# Editing a nanobody against YybR

The target is the bacterial putative HTH-type transcriptional regulator YybR.

Target sequence: MRIKRLDGKSGCAVEITLSVIGGLWKPLILFHLLHGKKRFMELTRLMPNTTQRMLTLQLRELEADGVIERHMFPQVPPKVEYTLTPLGKSLAPVLISLRDWGQSYRERELSNQQSEVIDA

Starting nanobody, numbered sequentially along its chain: QVQLAETGGGLVQPGGARTLSCAASESISDFKIMGWYRQAPGKPRELVAEIIAEGIERYGDSLKGRFTISRDNAANTVNLQMNNLAPEDTALYYCNAWELRGSYDYTYWGQGTQVTVSS

Structure prediction before any mutation:
Amino acid sequence: MRIKRLDGKSGCAVEITLSVIGGLWKPLILFHLLHGKKRFMELTRLMPNTTQRMLTLQLRELEADGVIERHMFPQVPPKVEYTLTPLGKSLAPVLISLRDWGQSYRERELSNQQSEVIDA
Amino acid sequence: QVQLAETGGGLVQPGGARTLSCAASESISDFKIMGWYRQAPGKPRELVAEIIAEGIERYGDSLKGRFTISRDNAANTVNLQMNNLAPEDTALYYCNAWELRGSYDYTYWGQGTQVTVSS
Repeated sequence: MRIKRLDGKSGCAVEITLSVIGGLWKPLILFHLLHGKKRFMELTRLMPNTTQRMLTLQLRELEADGVIERHMFPQVPPKVEYTLTPLGKSLAPVLISLRDWGQSYRERELSNQQSEVIDA
Repeated sequence: QVQLAETGGGLVQPGGARTLSCAASESISDFKIMGWYRQAPGKPRELVAEIIAEGIERYGDSLKGRFTISRDNAANTVNLQMNNLAPEDTALYYCNAWELRGSYDYTYWGQGTQVTVSS
């Protein structure tokens, strides 16, 4: 069971954001869903480094936090699709900022490594 | 290997308009973000526009309203419409694509197309 910090004695706003989107998988799932609805197996193919069990748990938590919706269509075989809610879509600027900062940080670190290689 | 090819650059009169186009060697639906950056001599490369999906775009400071980015899935291109061009818009314009595969991201750059605004 995941403990949420929204009991009226929650920590800072940054901690709240991380409680919703923190970890390796949730931001990546949300990035994929920015491009539209995805079925479970599409997400497994887009994210081959995680397990189906882990992906299921992440999707369940995102649904519980109200950032994605799960739609089940009664057919044979059943079709299950995931989409961003309006709340989930509002995370787009946050996700893009995370990418921007990570890219800048990585470029800085690679530039430092290239300088050491050239000097050696 | 992913290749991006820019077209549409050239000489433009002040106040003029121009459309840049970026063709990709793979389907543009494979990229999570595509966009345009520019670099003028002696200045750092700066964001012009990025598009994730229709209705989810961002623009460099003070470029919104004059510049519009769009995806054209039928032509497999990402286009930048530039209006009311000024000498300050003179730069080498680069197409950019960002791909997310598993836990890894990949960035691809075109070679750039020159836009020169002169009186």

All structures and effects on binding described here are computed rather than measured.

## The CDR3 and CDR2 loops

Q: What does the edit G102→V do in the binder's CDR3?

A: It ranks worse than the starting design, which remains the baseline. G102 only grazes target L46 and P48, whereas valine rests against P48. The closer contact brings no net benefit, perhaps because a side chain that branches next to the backbone restricts a loop that glycine leaves flexible.

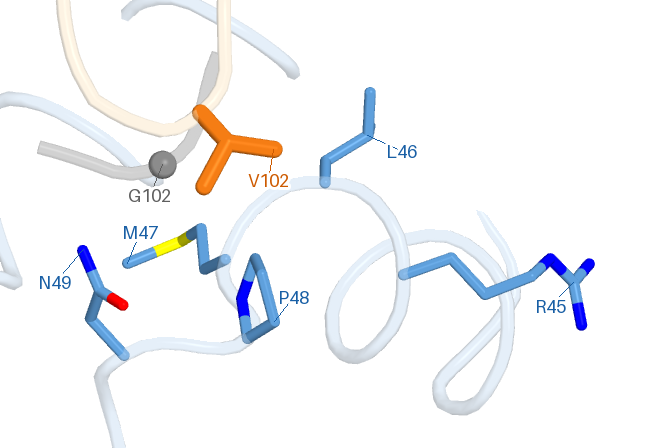
G102→V beside target L46 and P48, with the old residue in gray, the new side chain in orange and target residues in blue. In every panel, a dashed line is a polar contact in that particular model; the discussion ignores those that don't recur across predictions.

Q: How does W98→S, also in CDR3, fare?

A: It is predicted to weaken binding greatly and is dropped. W98 lies against target F31 and R99, offering a broad ring to an aromatic neighbour and a long arginine. Serine probably cannot cover that surface, and the variant cannot be placed reliably on the target.

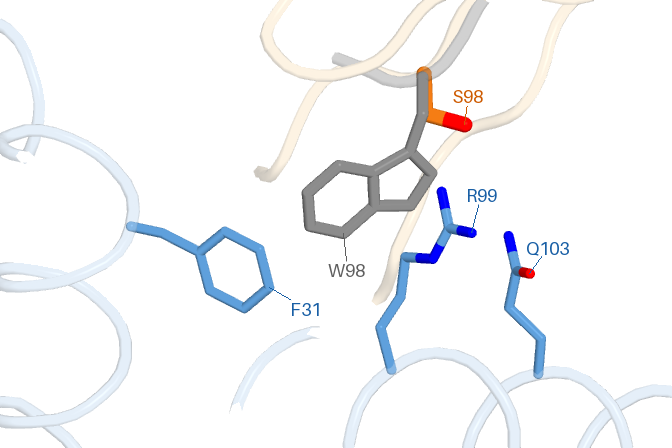
W98→S, overlaid on the baseline pose, near target F31, R99 and Q103.

Q: In CDR2, what follows from I52→L?

A: The ranking is about the same, and the baseline keeps isoleucine. I52 nestles against target L34, H35 and I96 and has a backbone hydrogen bond to H35. Leucine only skims L34 and H35. The contacts do not explain why this costs so little, though the two side chains share size and hydrophobicity.

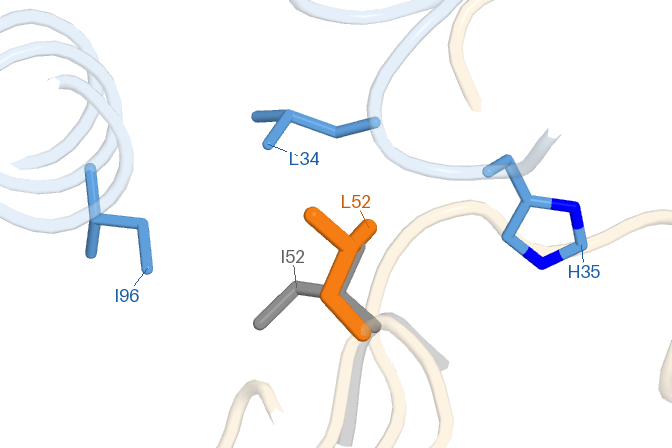
I52→L among target L34, H35 and I96.

Q: What happens when G102→K puts a positive charge in CDR3?

A: Predicted binding hardly changes, so glycine stays. Lysine meets target P48, as valine does, where glycine only brushes it. Its unbranched chain may leave the binder's backbone more freedom than valine allows.

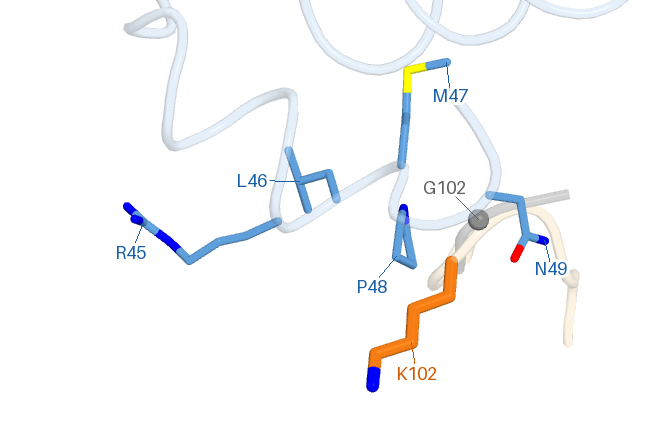
G102→K alongside the target stretch from R45 to N49.

Q: How does I52→M compare with the baseline?

A: It ranks far worse and is discarded. Methionine keeps contact with target L34 and I96 but loses H35, including the backbone hydrogen bond. Meanwhile binder A53 meets target H35, and binder E54 meets target L34 and H35. This suggests that the longer side chain shifts CDR2 into a less suitable arrangement.

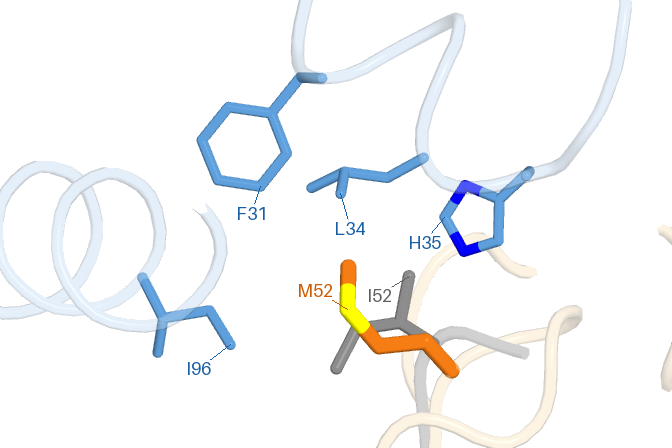
I52→M with target F31, L34, H35 and I96.

Q: And I52→T, at the same position?

A: A large loss of binding is predicted, and the baseline stands. Of isoleucine's contacts with target L34, H35 and I96, only a faint touch on I96 remains. Threonine is branched like isoleucine, but its hydroxyl probably suits this largely nonpolar patch poorly.

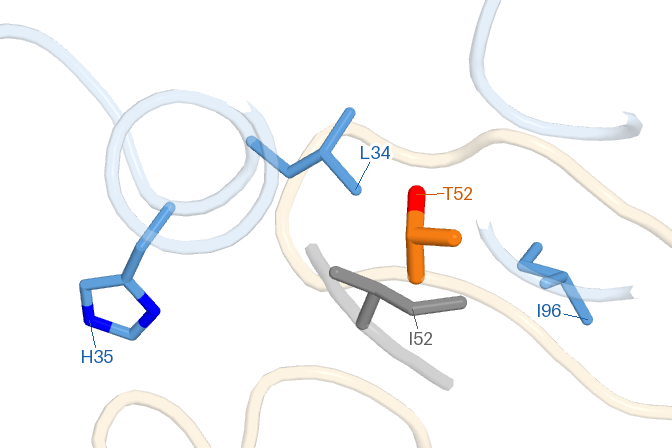
I52→T facing target L34, H35 and I96.

Q: What comes of exchanging aromatic rings in CDR3 with W98→Y?

A: The variant ranks worse, so tryptophan stays. Tyrosine still lies against target F31 and R99, and binder I56 gains contact with target A92. The contacts alone do not account for the decline, but a smaller ring may cover the same partners less fully.

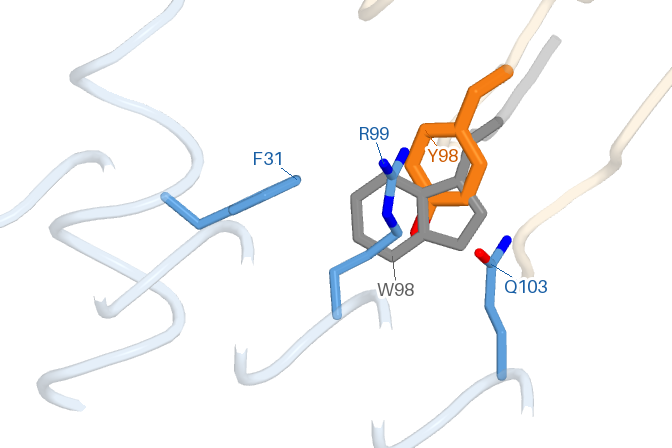
W98→Y next to target F31, R99 and Q103.

Q: What is the effect of R58→I in CDR2?

A: It is predicted to weaken binding sharply and is rejected. R58 leans on target I96 and forms a salt bridge with target D100, despite the like charge of target R99 nearby. The variant has no dependable bound model. Isoleucine cannot pair with D100, which plausibly explains the loss.

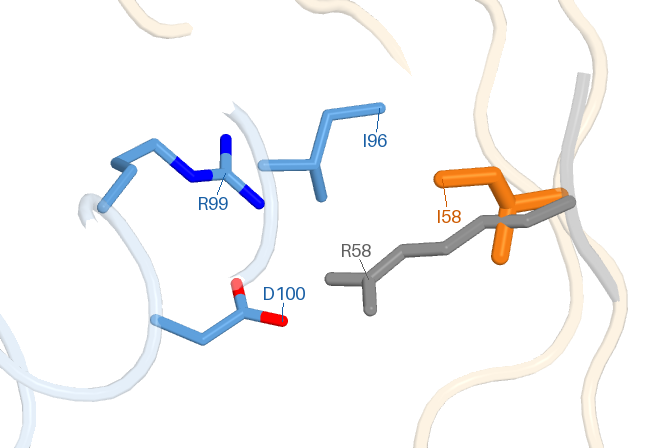
R58→I, superimposed on the baseline pose, near target I96, R99 and D100.

Q: Back in CDR3, where does G102→P rank?

A: It ranks far worse, leaving the baseline unchanged. Proline turns glycine's slight touch on target P48 into fuller contact, as valine and lysine do, so that contact cannot explain their different outcomes. Backbone freedom could, since lysine restricts it least of these replacements, valine more and proline most.

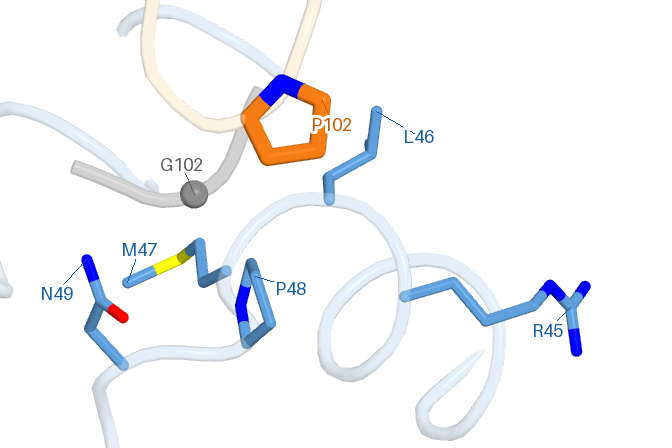
G102→P close to target L46, M47 and P48.

Q: What does I52→P do to CDR2?

A: Predicted binding is much weaker, and the edit is set aside. No trustworthy complex emerges to show what becomes of the contacts with target L34, H35 and I96. Proline constrains the backbone and lacks an amide hydrogen, so it may distort this part of the binder.

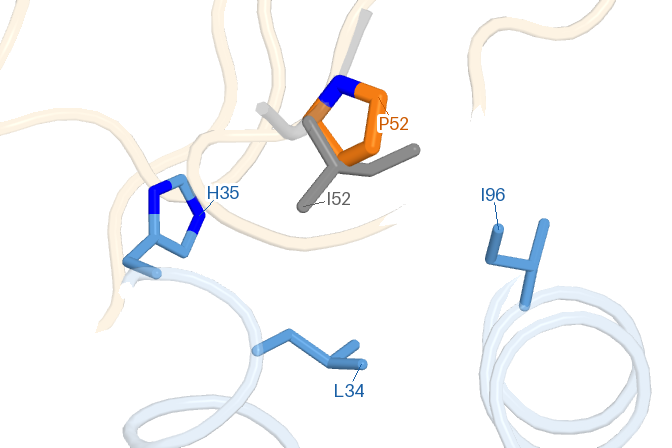
I52→P, laid over the baseline pose, with target L34, H35 and I96.

Q: How does the design respond to I52→Y?

A: It ranks far worse, and isoleucine remains. The variant's position on the target is uncertain. Tyrosine may simply be too bulky for the space that I52 occupies beside target L34, H35 and I96.

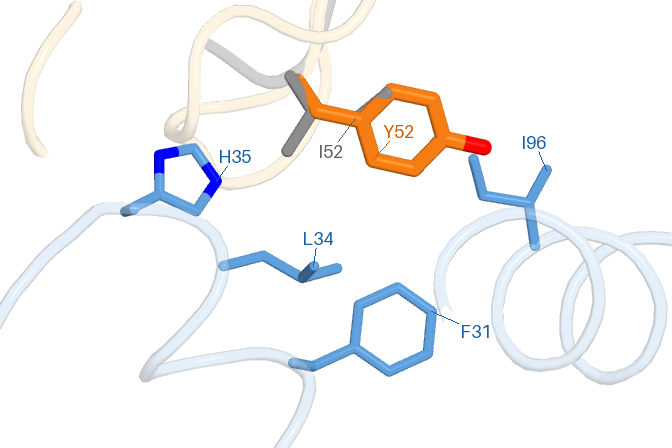
I52→Y, placed in the baseline pose, amid target F31, L34, H35 and I96.

## CDR1 and the middle of CDR3

Q: What results from K32→F in the binder's CDR1?

A: It is predicted to strengthen binding and becomes the baseline. K32 contacts target H32 and H35, with a backbone hydrogen bond to H35, whereas phenylalanine only brushes H35. Elsewhere, binder I56 gains target K89 and A92, while binder I33 loses target R99. The new ring's own contacts do not explain the gain, which may come from a change in how the nanobody sits.

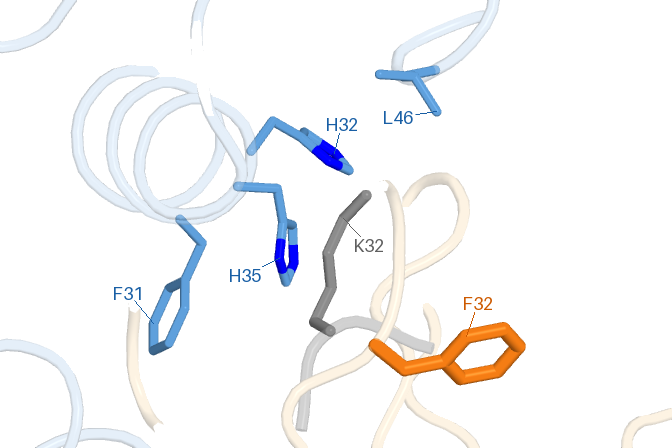
Binder edit K32→F near target F31, H32, H35 and L46.

Q: With F32 in place, what does S103→I do in CDR3?

A: The design ranks better, and the edit joins K32→F in the baseline. Serine forms a hydrogen bond with target N49. Isoleucine gives up that bond but lies against N49 and also reaches target W25. Covering part of this aromatic side chain probably outweighs the lost polar interaction.

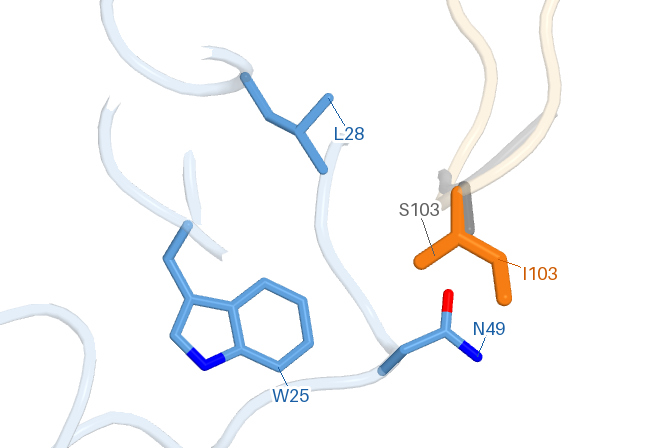
S103→I beside target W25, L28 and N49.

## Charged positions in CDR2 and CDR3

Q: How does R58→K fare against this baseline?

A: It ranks worse and is not kept. Lysine retains the salt bridge with target D100 and no longer sits close to target R99, but it loses arginine's contact with target I96. Binder A53 also loses target L34. Taken with R58→I, this trial suggests that the charge matters greatly and that arginine's shape adds useful contact.

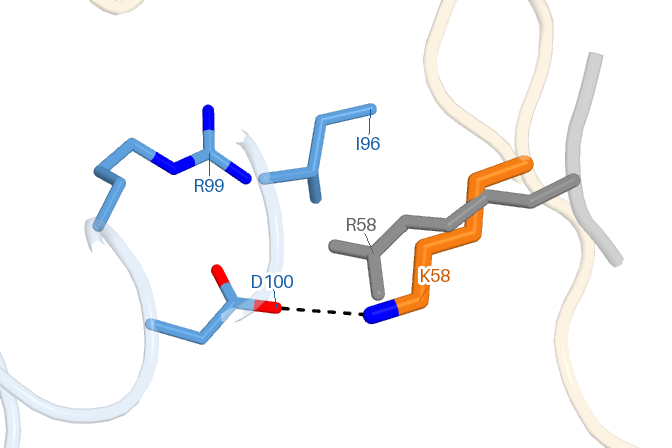
R58→K with target I96, R99 and D100.

Q: What is predicted for D105→H in CDR3?

A: Binding is expected to weaken greatly, so aspartate stays. D105 forms a salt bridge with target R106, and the histidine variant has no reliable placement. Histidine offers no negative charge to that arginine, a likely reason for the drop.

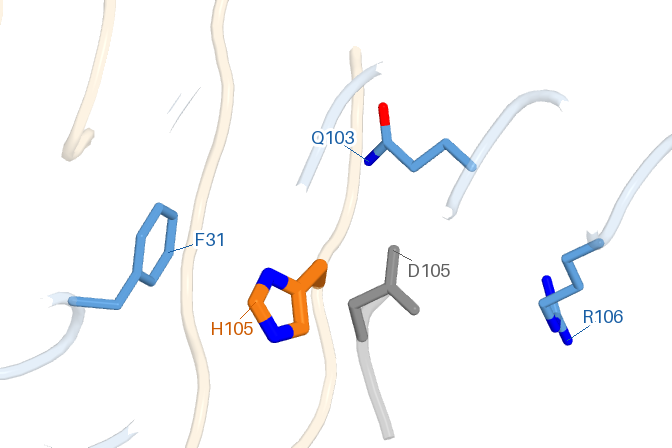
D105→H, overlaid on the baseline pose, near target F31, Q103 and R106.

## Nonpolar positions in CDR2 and CDR3

Q: Where does I52→V leave the design?

A: It ranks about level with the baseline, which keeps I52. In this baseline, isoleucine rests on target I96 alone, and valine does likewise. Valine resembles threonine in shape, so their contrasting outcomes point to a need for nonpolar character, although those trials use different baselines.

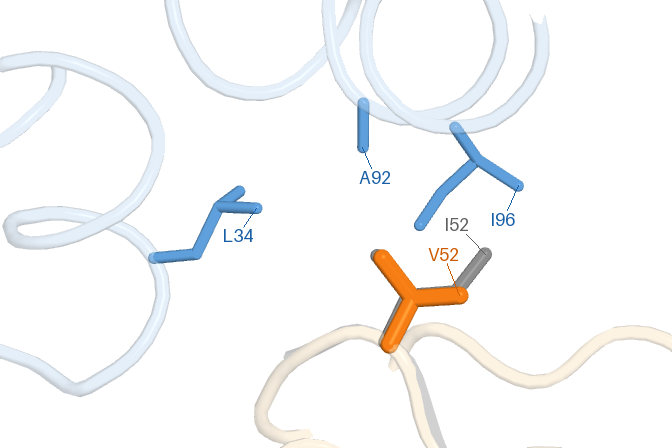
I52→V among target L34, A92 and I96.

Q: Further along CDR2, what about I56→Y?

A: Predicted binding is essentially unchanged, and the edit is not carried forward. Isoleucine contacts target K89 and A92, while tyrosine contacts A92 and P93. Contact with target L34 passes from binder A53 to binder I52. These exchanges appear to balance out.

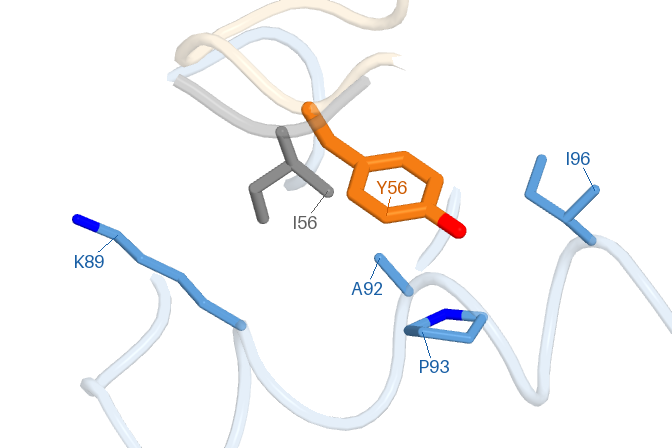
I56→Y alongside target K89, A92, P93 and I96.

Q: What does W98→Q do in CDR3?

A: It ranks far worse, and the baseline holds. Tryptophan lies against target F31 and R99, but the glutamine variant yields no credible bound arrangement. Alongside the serine and tyrosine trials, this suggests that the site calls for an aromatic ring, preferably a large one.

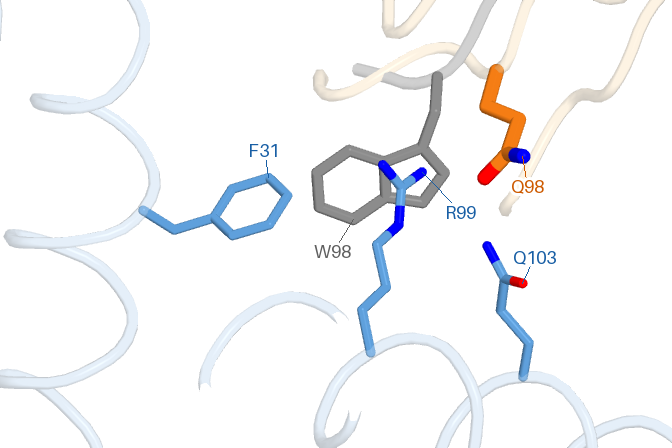
W98→Q, superimposed on the baseline pose, with target F31, R99 and Q103.

## The whole interface

The best design carries K32→F/S103→I and ranks far better than the starting nanobody.

Final sequence: QVQLAETGGGLVQPGGARTLSCAASESISDFFIMGWYRQAPGKPRELVAEIIAEGIERYGDSLKGRFTISRDNAANTVNLQMNNLAPEDTALYYCNAWELRGIYDYTYWGQGTQVTVSS

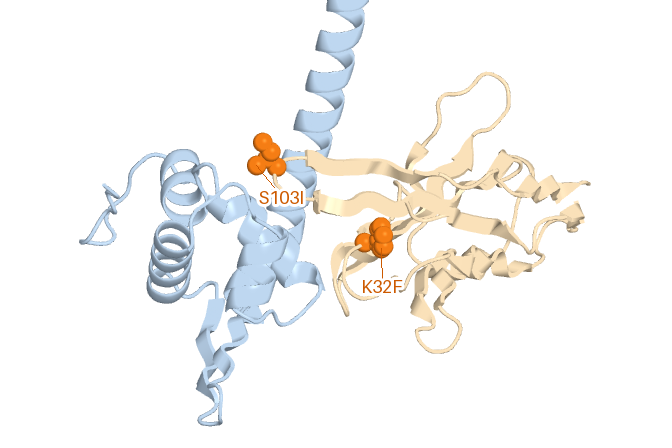
The final complex, with YybR in pale blue, the nanobody in pale orange and the changed side chains F32 and I103 as orange spheres.

Against YybR, the predictions favor a hydrophobic centre supported by salt bridges. The binder does best with a large aromatic, W98, against target F31 and R99. Nearby, binder L100 covers target L28, F31 and H32, though no trial tests it. Binder position 52 suits a compact, branched, nonpolar side chain near target I96, with isoleucine, leucine and valine ranking similarly.

The favored charges are arginine at binder position 58, facing target D100, and aspartate at 105, facing target R106. Binder E50 also pairs with target R99 in the model, but its contribution is untested.

Elsewhere on the binder, the predictions prefer isoleucine to serine at 103, beside target W25, and phenylalanine to lysine at 32, possibly for indirect reasons. Position 56 accepts isoleucine or tyrosine. Position 102 tolerates lysine but is well served by glycine, whose backbone forms a hydrogen bond with that of target L46 in the final model.

The predictions argue against smaller side chains at binder position 98, methionine, threonine, proline or tyrosine at 52, valine or proline at 102, and removing the charge at 58 or 105.